Researcher: The target is a helix-turn-helix transcriptional regulator from Paenibacillus sp. 481, possibly only one domain of it, and the binder is a nanobody. Each chain is numbered straight through from its first residue.
Target sequence: MIEPRNWLIRCRGSRTQIEVAQLSLIQRSSYSNIERGRRDPSVSVAKRIGQALGFQWQRFFEGSDAIDCDRVEAVLTRDKHSRLTNTTISL
Starting nanobody, the first baseline: QVQLQESGGGLVQAGGSLKLSCTASGLVFRIFDMGWFRQIARKKREFVASISSSGDRTNYLDSVKGRFIISRDDAKNTLYLQMNSLKPEDTAVYYCAARHPALTSNSPSNYAYWGQGTQVTVSS

In silico complex, binder last:
Amino acid sequence: MIEPRNWLIRCRGSRTQIEVAQLSLIQRSSYSNIERGRRDPSVSVAKRIGQALGFQWQRFFEGSDAIDCDRVEAVLTRDKHSRLTNTTISL
Amino acid sequence: QVQLQESGGGLVQAGGSLKLSCTASGLVFRIFDMGWFRQIARKKREFVASISSSGDRTNYLDSVKGRFIISRDDAKNTLYLQMNSLKPEDTAVYYCAARHPALTSNSPSNYAYWGQGTQVTVSS
Repeated sequence: MIEPRNWLIRCRGSRTQIEVAQLSLIQRSSYSNIERGRRDPSVSVAKRIGQALGFQWQRFFEGSDAIDCDRVEAVLTRDKHSRLTNTTISL
Repeated sequence: QVQLQESGGGLVQAGGSLKLSCTASGLVFRIFDMGWFRQIARKKREFVASISSSGDRTNYLDSVKGRFIISRDDAKNTLYLQMNSLKPEDTAVYYCAARHPALTSNSPSNYAYWGQGTQVTVSS
């Protein structure tokens, strides 16, 4: 039985599949198949989707019910250069 | 298919003005940062200007600052570059490009979609 990646649907939120596909540099059909669980992403594709949606790409390869969209805006990294760092990307 | 199409290039005398346009099709234009690059034959593409997806942040190459104005019209899926006080050294092929809004570097490698370019020639 094919099971959709519900955690990924939640991460996409109000964005359309074509928006996420374009941000991820993949075809919309490829993104749709990955989201529906019909296709596993390669590591490179997982990294691009994780960057587009703001979650760590390793979540594709963890249990499906353990992963929420990780919006890392609340995780502040210390930056010794005193520049504003709201870096949320953990790719 | 995503397509970026530049227009508005041509021949202009030094001190003149030219306005470039870049129309996007198939791209969800409003979510991307956009930029202009230029290339003189056999040289690397040089960053010229960028504008954020919201339109509120712009960056310029130092040598064009004050002469060039980047803008966007999301309703028309169109990026613009107003080029004033043109100099012969501005002669190049000009490209529009789209960048993921989470990236901040103006390196060409951070731009995912590219147009085919339009020639701008500034005669002395």
The effects discussed here, like the structures, come from computation on the modelled interface; no experiment has tested them.

Researcher: Start with Y113H, near the end of the binder's CDR3 loop. It swaps a phenol ring for a smaller, more polar imidazole. Is Y113H likely to be harmful to binding?

Modeller: Yes, likely harmful: the variant is predicted to bind less well than the starting design, which stays the baseline. The contacts can't say why. Neither Y113 nor H113 belongs to a complex that is modelled with confidence, so there is no reliable before and after to compare.

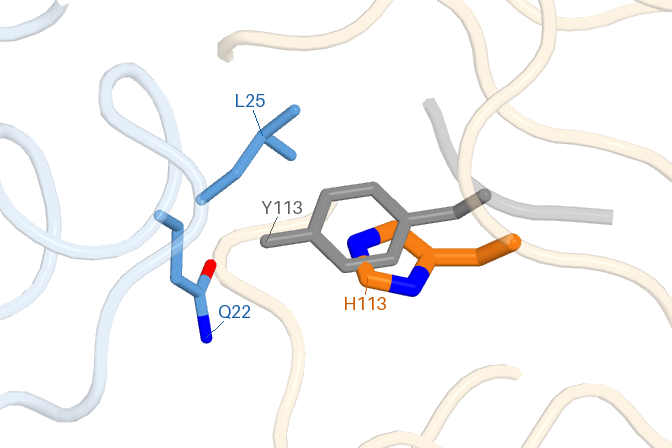
Y113H in close-up, with the old side chain in gray, the new one in orange and the target's Q22 and L25 in blue. The close-ups each come from a single predicted structure, whose polar contacts are dashed; the text follows the consensus of the predictions, so the two can differ.

Researcher: Now G26P, in CDR1. Glycine has no side chain, while proline's ring closes back onto the backbone and stiffens it. Would you keep the G26P variant or drop it?

Modeller: Drop it; predicted binding suffers. The baseline doesn't change. Again the model commits to no placement on the target with either residue, so no lost contact can be named. One inference is that the loop tolerates proline's rigid ring poorly at this point.

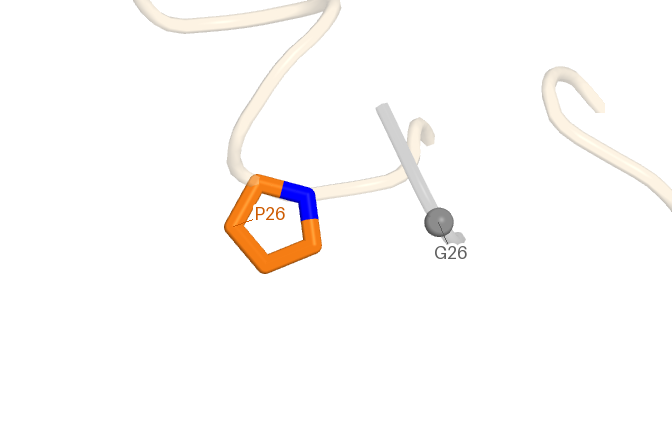
G26P in close-up, with the old binder laid onto the new pose and no target residue near enough to be drawn.

Researcher: Next is L103R, in CDR3, which trades a greasy side chain for a long, positively charged one. Does the L103R variant still hold onto the target as well as before?

Modeller: No, it is expected to hold on less well, so the starting design remains the baseline. Neither version is docked with confidence, which leaves the contacts silent on the cause. The change itself is drastic, from nonpolar to charged, but where that charge would land on the target is unclear.

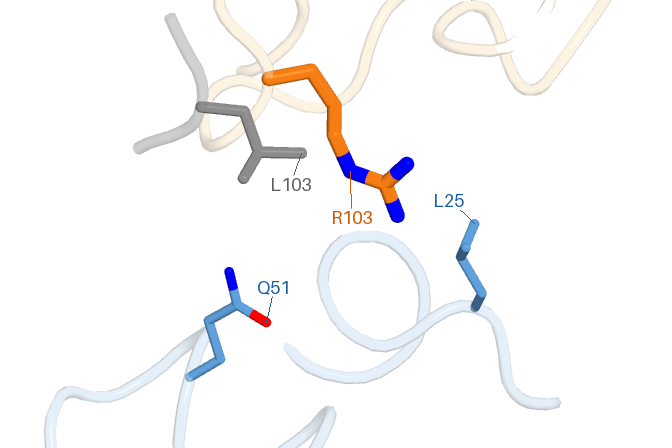
L103R in close-up, with the target's L25 and Q51.

Researcher: A112G is also in CDR3, right beside Y113. It removes a single methyl group. Is the binding of the binder to the target lower or higher after A112G?

Modeller: Higher, and by a large margin in the predictions. A112G is carried forward as the new baseline. With A112 there was no trustworthy placement; with G112 there is one, though G112 itself only grazes the target's L25. Its own contact is therefore too small to account for the gain. My inference is that glycine's small size lets the loop settle against the target.

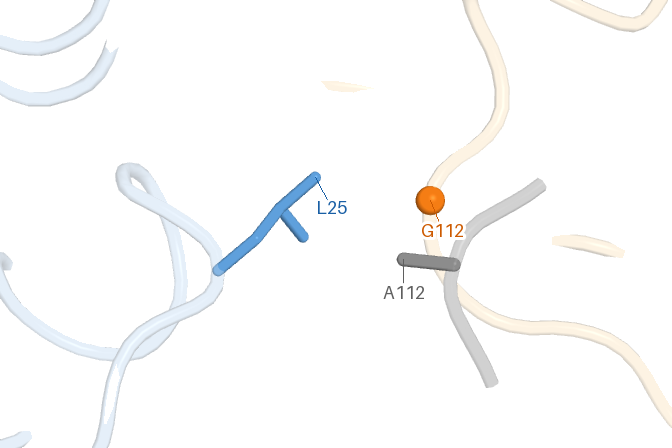
A112G in close-up, with the target's L25.

Researcher: On that new baseline, take P108E, in the middle of CDR3. It replaces a rigid, uncharged residue with an acidic one. True or false: P108E would boost the binder's affinity for the target.

Modeller: False; predicted affinity stays level, and the baseline is kept. P108 has no lasting contact with the target, and neither does E108. The modelled pose moves somewhat, but without a change in rank. The likely reason is simply that this side chain sits away from the interface, so its charge has little to act on.

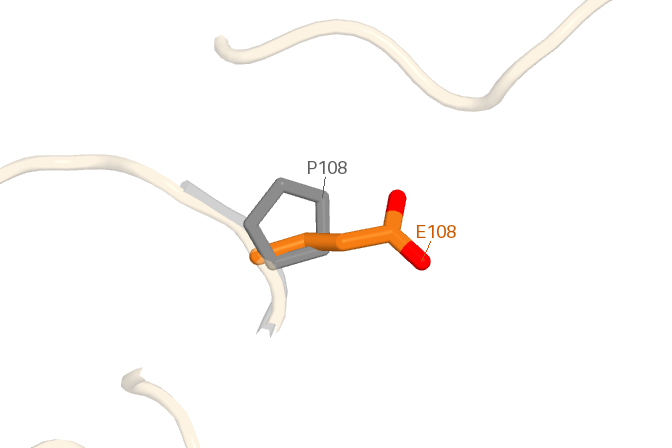
P108E in close-up, with the old binder laid onto the new pose and no target residue near enough to be drawn.

Researcher: Y111F, also in CDR3, takes only the hydroxyl off a tyrosine and leaves the ring. Is Y111F likely to be harmful to binding?

Modeller: No, likely neutral, so the baseline stands. Residue 111 makes no steady contact with the target as either tyrosine or phenylalanine, so the hydroxyl probably has no partner there to lose. Elsewhere, the binder's L103 gives up its packing against the target's Q51, yet the predicted binding doesn't move with it.

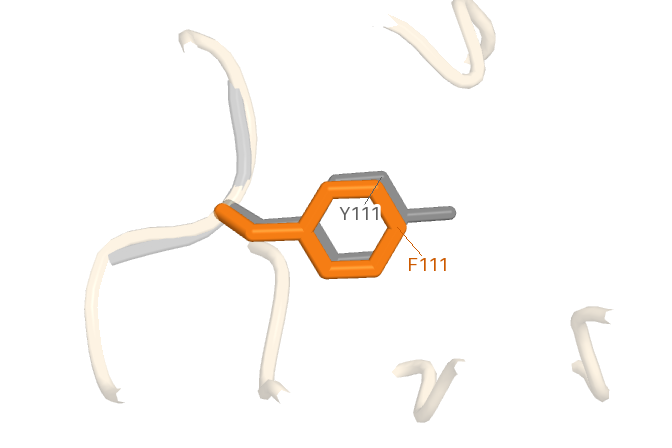
Y111F in close-up, with no target residue near enough to be drawn.

Researcher: Back to CDR1 with G26S. Serine is among the smallest replacements for glycine, adding a short polar side chain. Would you keep the G26S variant or drop it?

Modeller: Drop it; binding is predicted to suffer badly. In the baseline, the backbone of G26 hydrogen-bonds to the target's Q22. With S26 the confident placement is gone, and that bond with it. Serine has a backbone too, so the difference must start with the added side chain; I infer that even this small one is unwelcome here. That also fits the earlier loss with G26P.

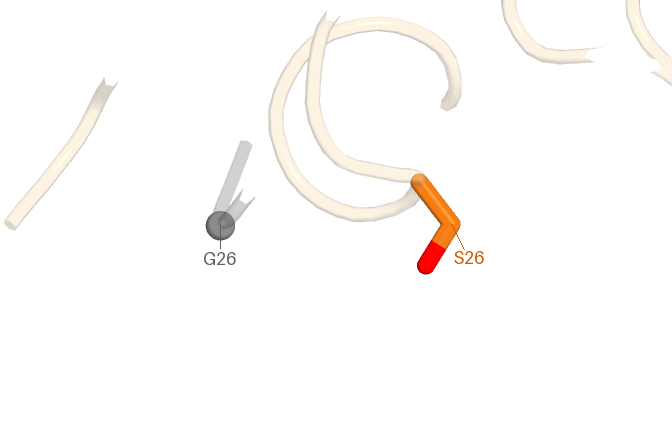
G26S in close-up, with the variant laid onto the earlier design's pose and no target residue near enough to be drawn.

Researcher: H100N is at the start of CDR3. It exchanges an imidazole ring for a shorter, uncharged amide. Does the H100N variant still hold onto the target as well as before?

Modeller: Yes, and even better, according to the predictions. H100N joins A112G in the baseline. The contacts don't explain it: H100 packs against L23 and A52 of the target and its side chain hydrogen-bonds to the backbone of A52, whereas N100 keeps only the packing on L23. The pose shifts as well, so the benefit may lie in how the whole binder sits, but that is a guess.

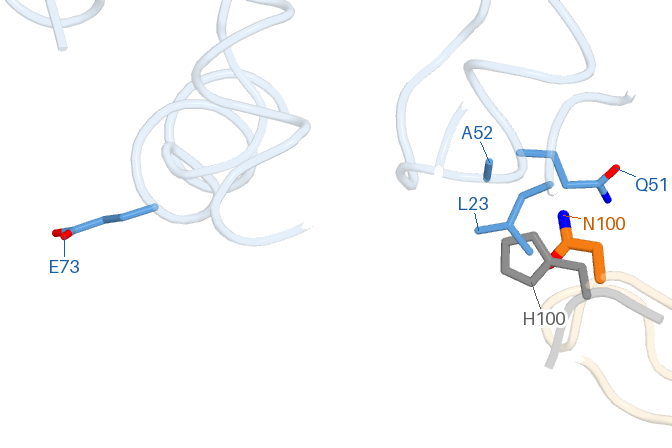
H100N in close-up, with the target's L23, Q51, A52 and E73.

Researcher: With A112G/H100N as the baseline, consider L103K, which puts a long, flexible, positively charged chain in CDR3. Is the binding of the binder to the target lower or higher after L103K?

Modeller: Lower, by prediction, and the baseline stays. This is not for lack of contact: L103 only brushes the target's Q51, while K103 packs against it properly. Q51 is polar but uncharged, so it offers lysine no opposite charge. A plausible reading is that the extra packing doesn't repay the cost of pulling a charged chain out of water.

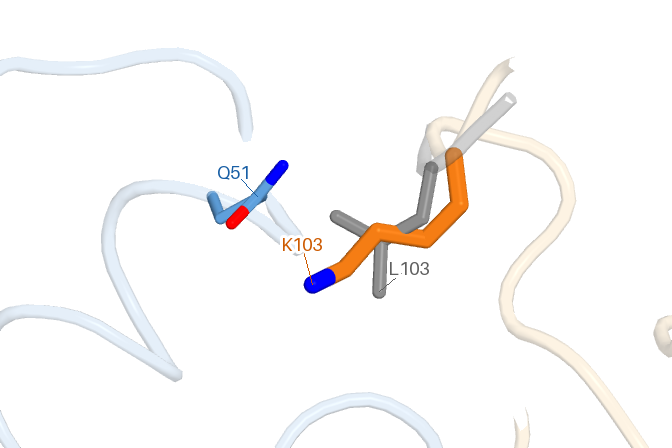
L103K in close-up, with the target's Q51.

Researcher: What about G112Y? It puts a large aromatic ring where the baseline has no side chain at all. True or false: G112Y would boost the binder's affinity for the target.

Modeller: False; affinity is predicted to go down, and steeply. The baseline keeps G112. On contacts alone the variant looks richer: G112 merely grazes the target's L25, while Y112 packs on both L23 and L25, and the side chain of N100 gains a hydrogen bond to the backbone of L23. I infer that the ring's bulk strains the fit by more than those contacts return.

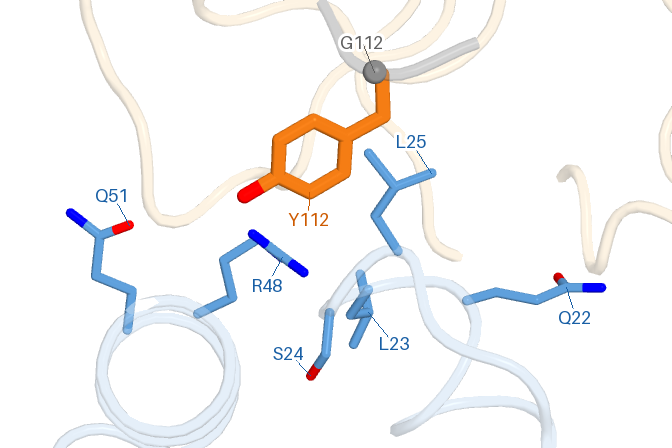
G112Y in close-up, with the target's Q22, L23, S24, L25, R48 and Q51.

Researcher: P108E can be asked again, since the baseline now carries H100N. Is P108E likely to be harmful to binding?

Modeller: No, likely neutral, as on the previous baseline. P108 still has no steady contact with the target, and E108 finds none. The same inference holds: a side chain pointing away from the interface can change from rigid and nonpolar to acidic at little cost. The baseline is unchanged.

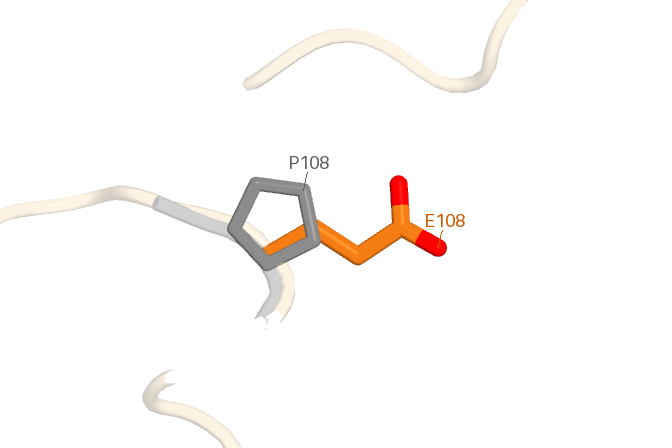
P108E in close-up on the A112G/H100N baseline, with no target residue near enough to be drawn.

Researcher: Y111F can be repeated in the same way. Would you keep the Y111F variant or drop it?

Modeller: Either way; binding isn't predicted to shift, so the baseline is left as it is. The pose moves a little, but neither Y111 nor F111 has a lasting contact with the target. The tyrosine's hydroxyl again appears to do no work at the interface.

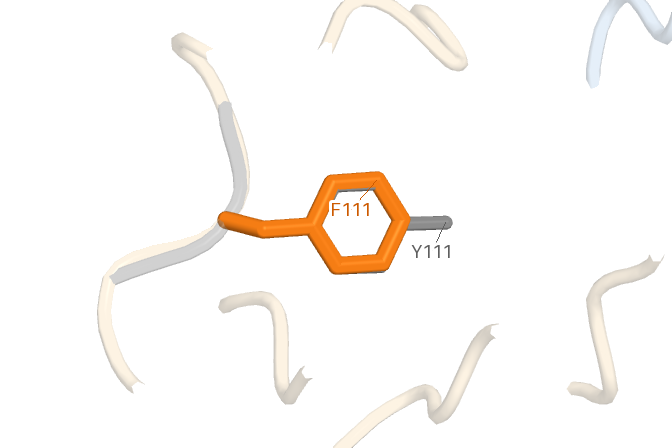
Y111F in close-up on the A112G/H100N baseline, with the old binder laid onto the new pose and no target residue near enough to be drawn.

Researcher: L103R was first tried on the starting design, which had no confident placement. Does the L103R variant still hold onto the target as well as before, now that the baseline has one?

Modeller: No, it is predicted to hold on less well, and L103 stays. Here the contacts can be read, and they increase. L103 just brushes the target's Q51; R103 packs on it and hydrogen-bonds to it, and N100 gains a hydrogen bond to the backbone of L23. As with lysine, the probable problem is a charged chain facing a neutral partner, with too little gained to cover the loss of water around it.

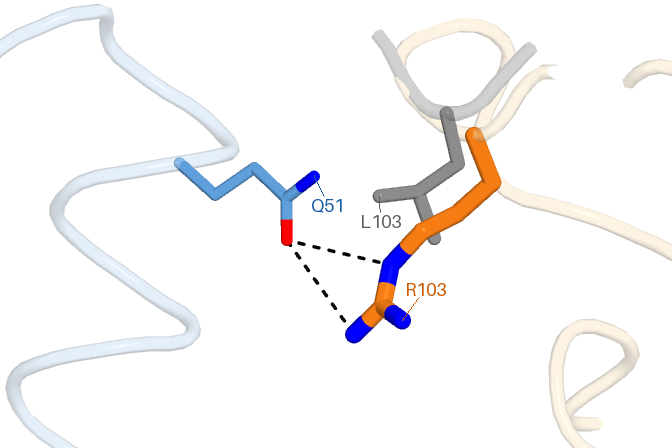
L103R in close-up on the A112G/H100N baseline, with the target's Q51.

Researcher: A102S, next door in CDR3, adds one hydroxyl to a small side chain. Is the binding of the binder to the target lower or higher after A102S?

Modeller: Neither; it comes out essentially the same, and the baseline is retained. Yet the contacts grow. A102 has only a slight touch on the target's Q51, whereas S102 packs on it, hydrogen-bonds to it through its own backbone, and uses its side chain to hydrogen-bond to the backbone of Q51. Perhaps those polar contacts only replace ones previously made with water, leaving no net gain.

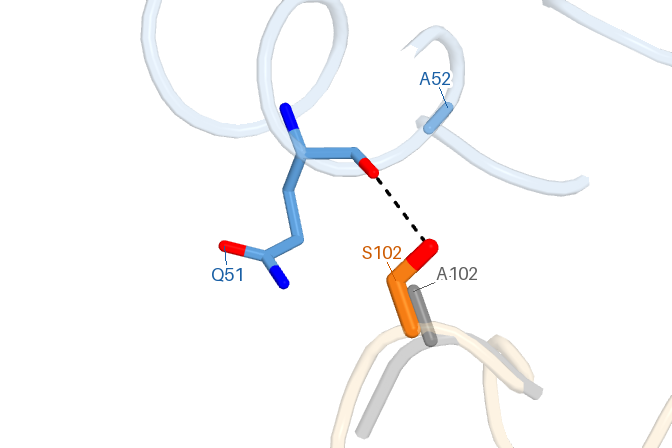
A102S in close-up, with the target's Q51 and A52.

Researcher: F32E, in CDR1, turns a large aromatic side chain into a negatively charged one. True or false: F32E would boost the binder's affinity for the target.

Modeller: False; affinity is predicted to fall a long way, so F32 remains in the baseline. F32 packs against Q22 and L23 of the target. With E32 the model no longer finds a placement it can trust. The likely reason is that glutamate can't replace the nonpolar surface a phenyl ring offers to L23, and brings a charge that leucine can't satisfy.

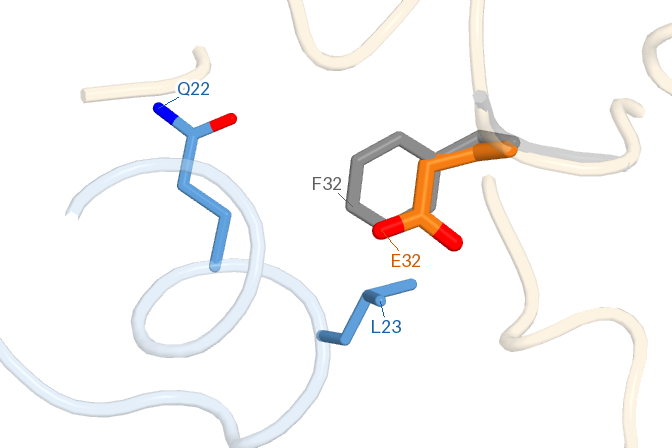
F32E in close-up, with the variant laid onto the earlier design's pose and the target's Q22 and L23.

Researcher: G112A puts the methyl group back at position 112, this time with N100 in place. Is G112A likely to be harmful to binding?

Modeller: Yes, likely harmful, and strongly so. The baseline keeps its glycine. A112 packs more fully on the target's L25 than G112, which scarcely meets it, so contact is again a poor guide at this position. Alanine and tyrosine both lose heavily to glycine here, which suggests that any added bulk disturbs the fit.

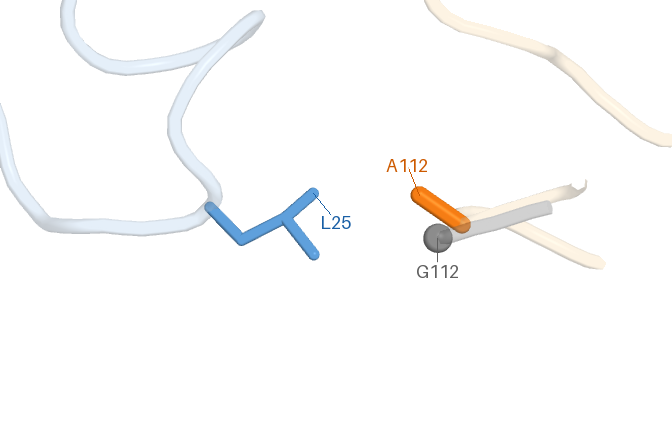
G112A in close-up, with the target's L25.

Researcher: Y113I keeps a sizeable nonpolar side chain in CDR3 but gives up the aromatic ring and the hydroxyl. Would you keep the Y113I variant or drop it?

Modeller: Drop it; predicted binding suffers, and Y113 stays in the baseline. This time the contacts do point to a cause. Y113 packs on Q22 and L25 of the target, and its side chain hydrogen-bonds to the backbone of Q22. I113 keeps only the packing on L25. Isoleucine's side chain can't form hydrogen bonds, so losing that polar link probably accounts for part of the drop.

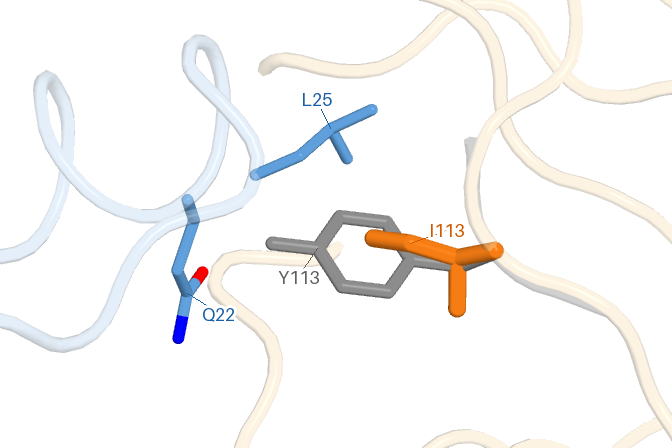
Y113I in close-up, with the old binder laid onto the new pose and the target's Q22 and L25.

Researcher: P101I, beside N100 in CDR3, replaces a rigid ring with a branched, flexible side chain. Does the P101I variant still hold onto the target as well as before?

Modeller: No, it is predicted to hold on much less well, so P101 is kept. P101 makes only a faint contact with the target's L23, and I101 makes no steady one. The pose shifts, and N100 picks up a hydrogen bond to the backbone of L23, which doesn't rescue the variant. So small a lost contact can't explain so large a drop; losing proline's stiffness may contribute.

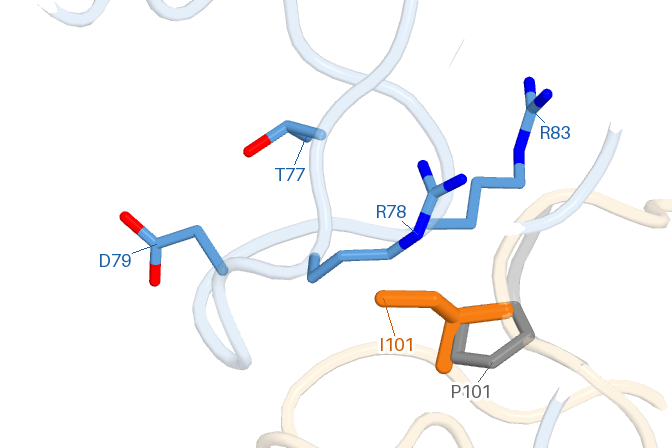
P101I in close-up, with the old binder laid onto the new pose and the target's T77, R78, D79 and R83.

Researcher: Which design is best overall, and what is it?

Modeller: The baseline with A112G/H100N, predicted to bind far better than the starting design, though its modelled interface earns only moderate confidence.
Best design: QVQLQESGGGLVQAGGSLKLSCTASGLVFRIFDMGWFRQIARKKREFVASISSSGDRTNYLDSVKGRFIISRDDAKNTLYLQMNSLKPEDTAVYYCAARNPALTSNSPSNYGYWGQGTQVTVSS

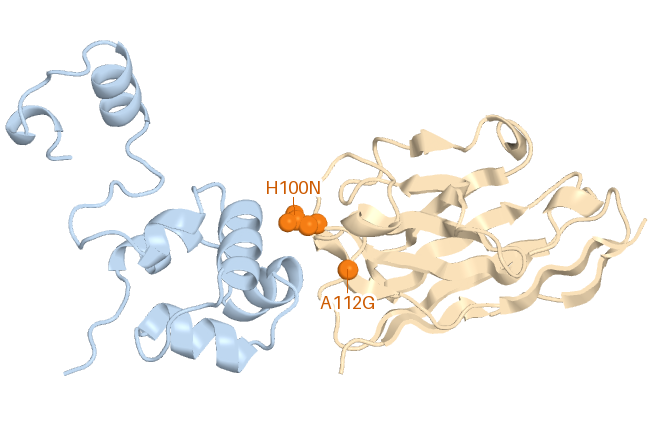
The whole complex, with the target in pale blue, the binder in pale orange, and the side chains that differ from the start as orange spheres.

Researcher: So what does this target want from a binder?

Modeller: The predictions favor a binder whose CDR1 and CDR3 close over E19, Q22 and L23 on the target's helices and L25 in the neighbouring loop. In CDR1, position 32 wants a large nonpolar ring against Q22 and L23, not an acid. Position 26 wants glycine, whose backbone bonds to Q22; proline and serine both lose. V28 and I31 pack on E19, I31 also reaches L23, and R30 forms a salt bridge with E19. Those three are untested, but a positive charge facing E19 makes chemical sense.

In CDR3, position 113 favors tyrosine, which combines packing with a hydrogen bond; histidine and isoleucine both do worse. Position 112 favors glycine, and position 101 favors proline over isoleucine. Asparagine beats histidine at 100, for reasons the contacts leave open. At 103, avoid lysine and arginine: near the uncharged Q51, leucine does better. Positions 108 and 111 seem free to vary, at least for the changes tried, and 102 accepts serine without benefit.

The broader lesson is to avoid judging a mutation by contact count. At 103 and 112, variants that touch more of the target are still predicted to bind less well.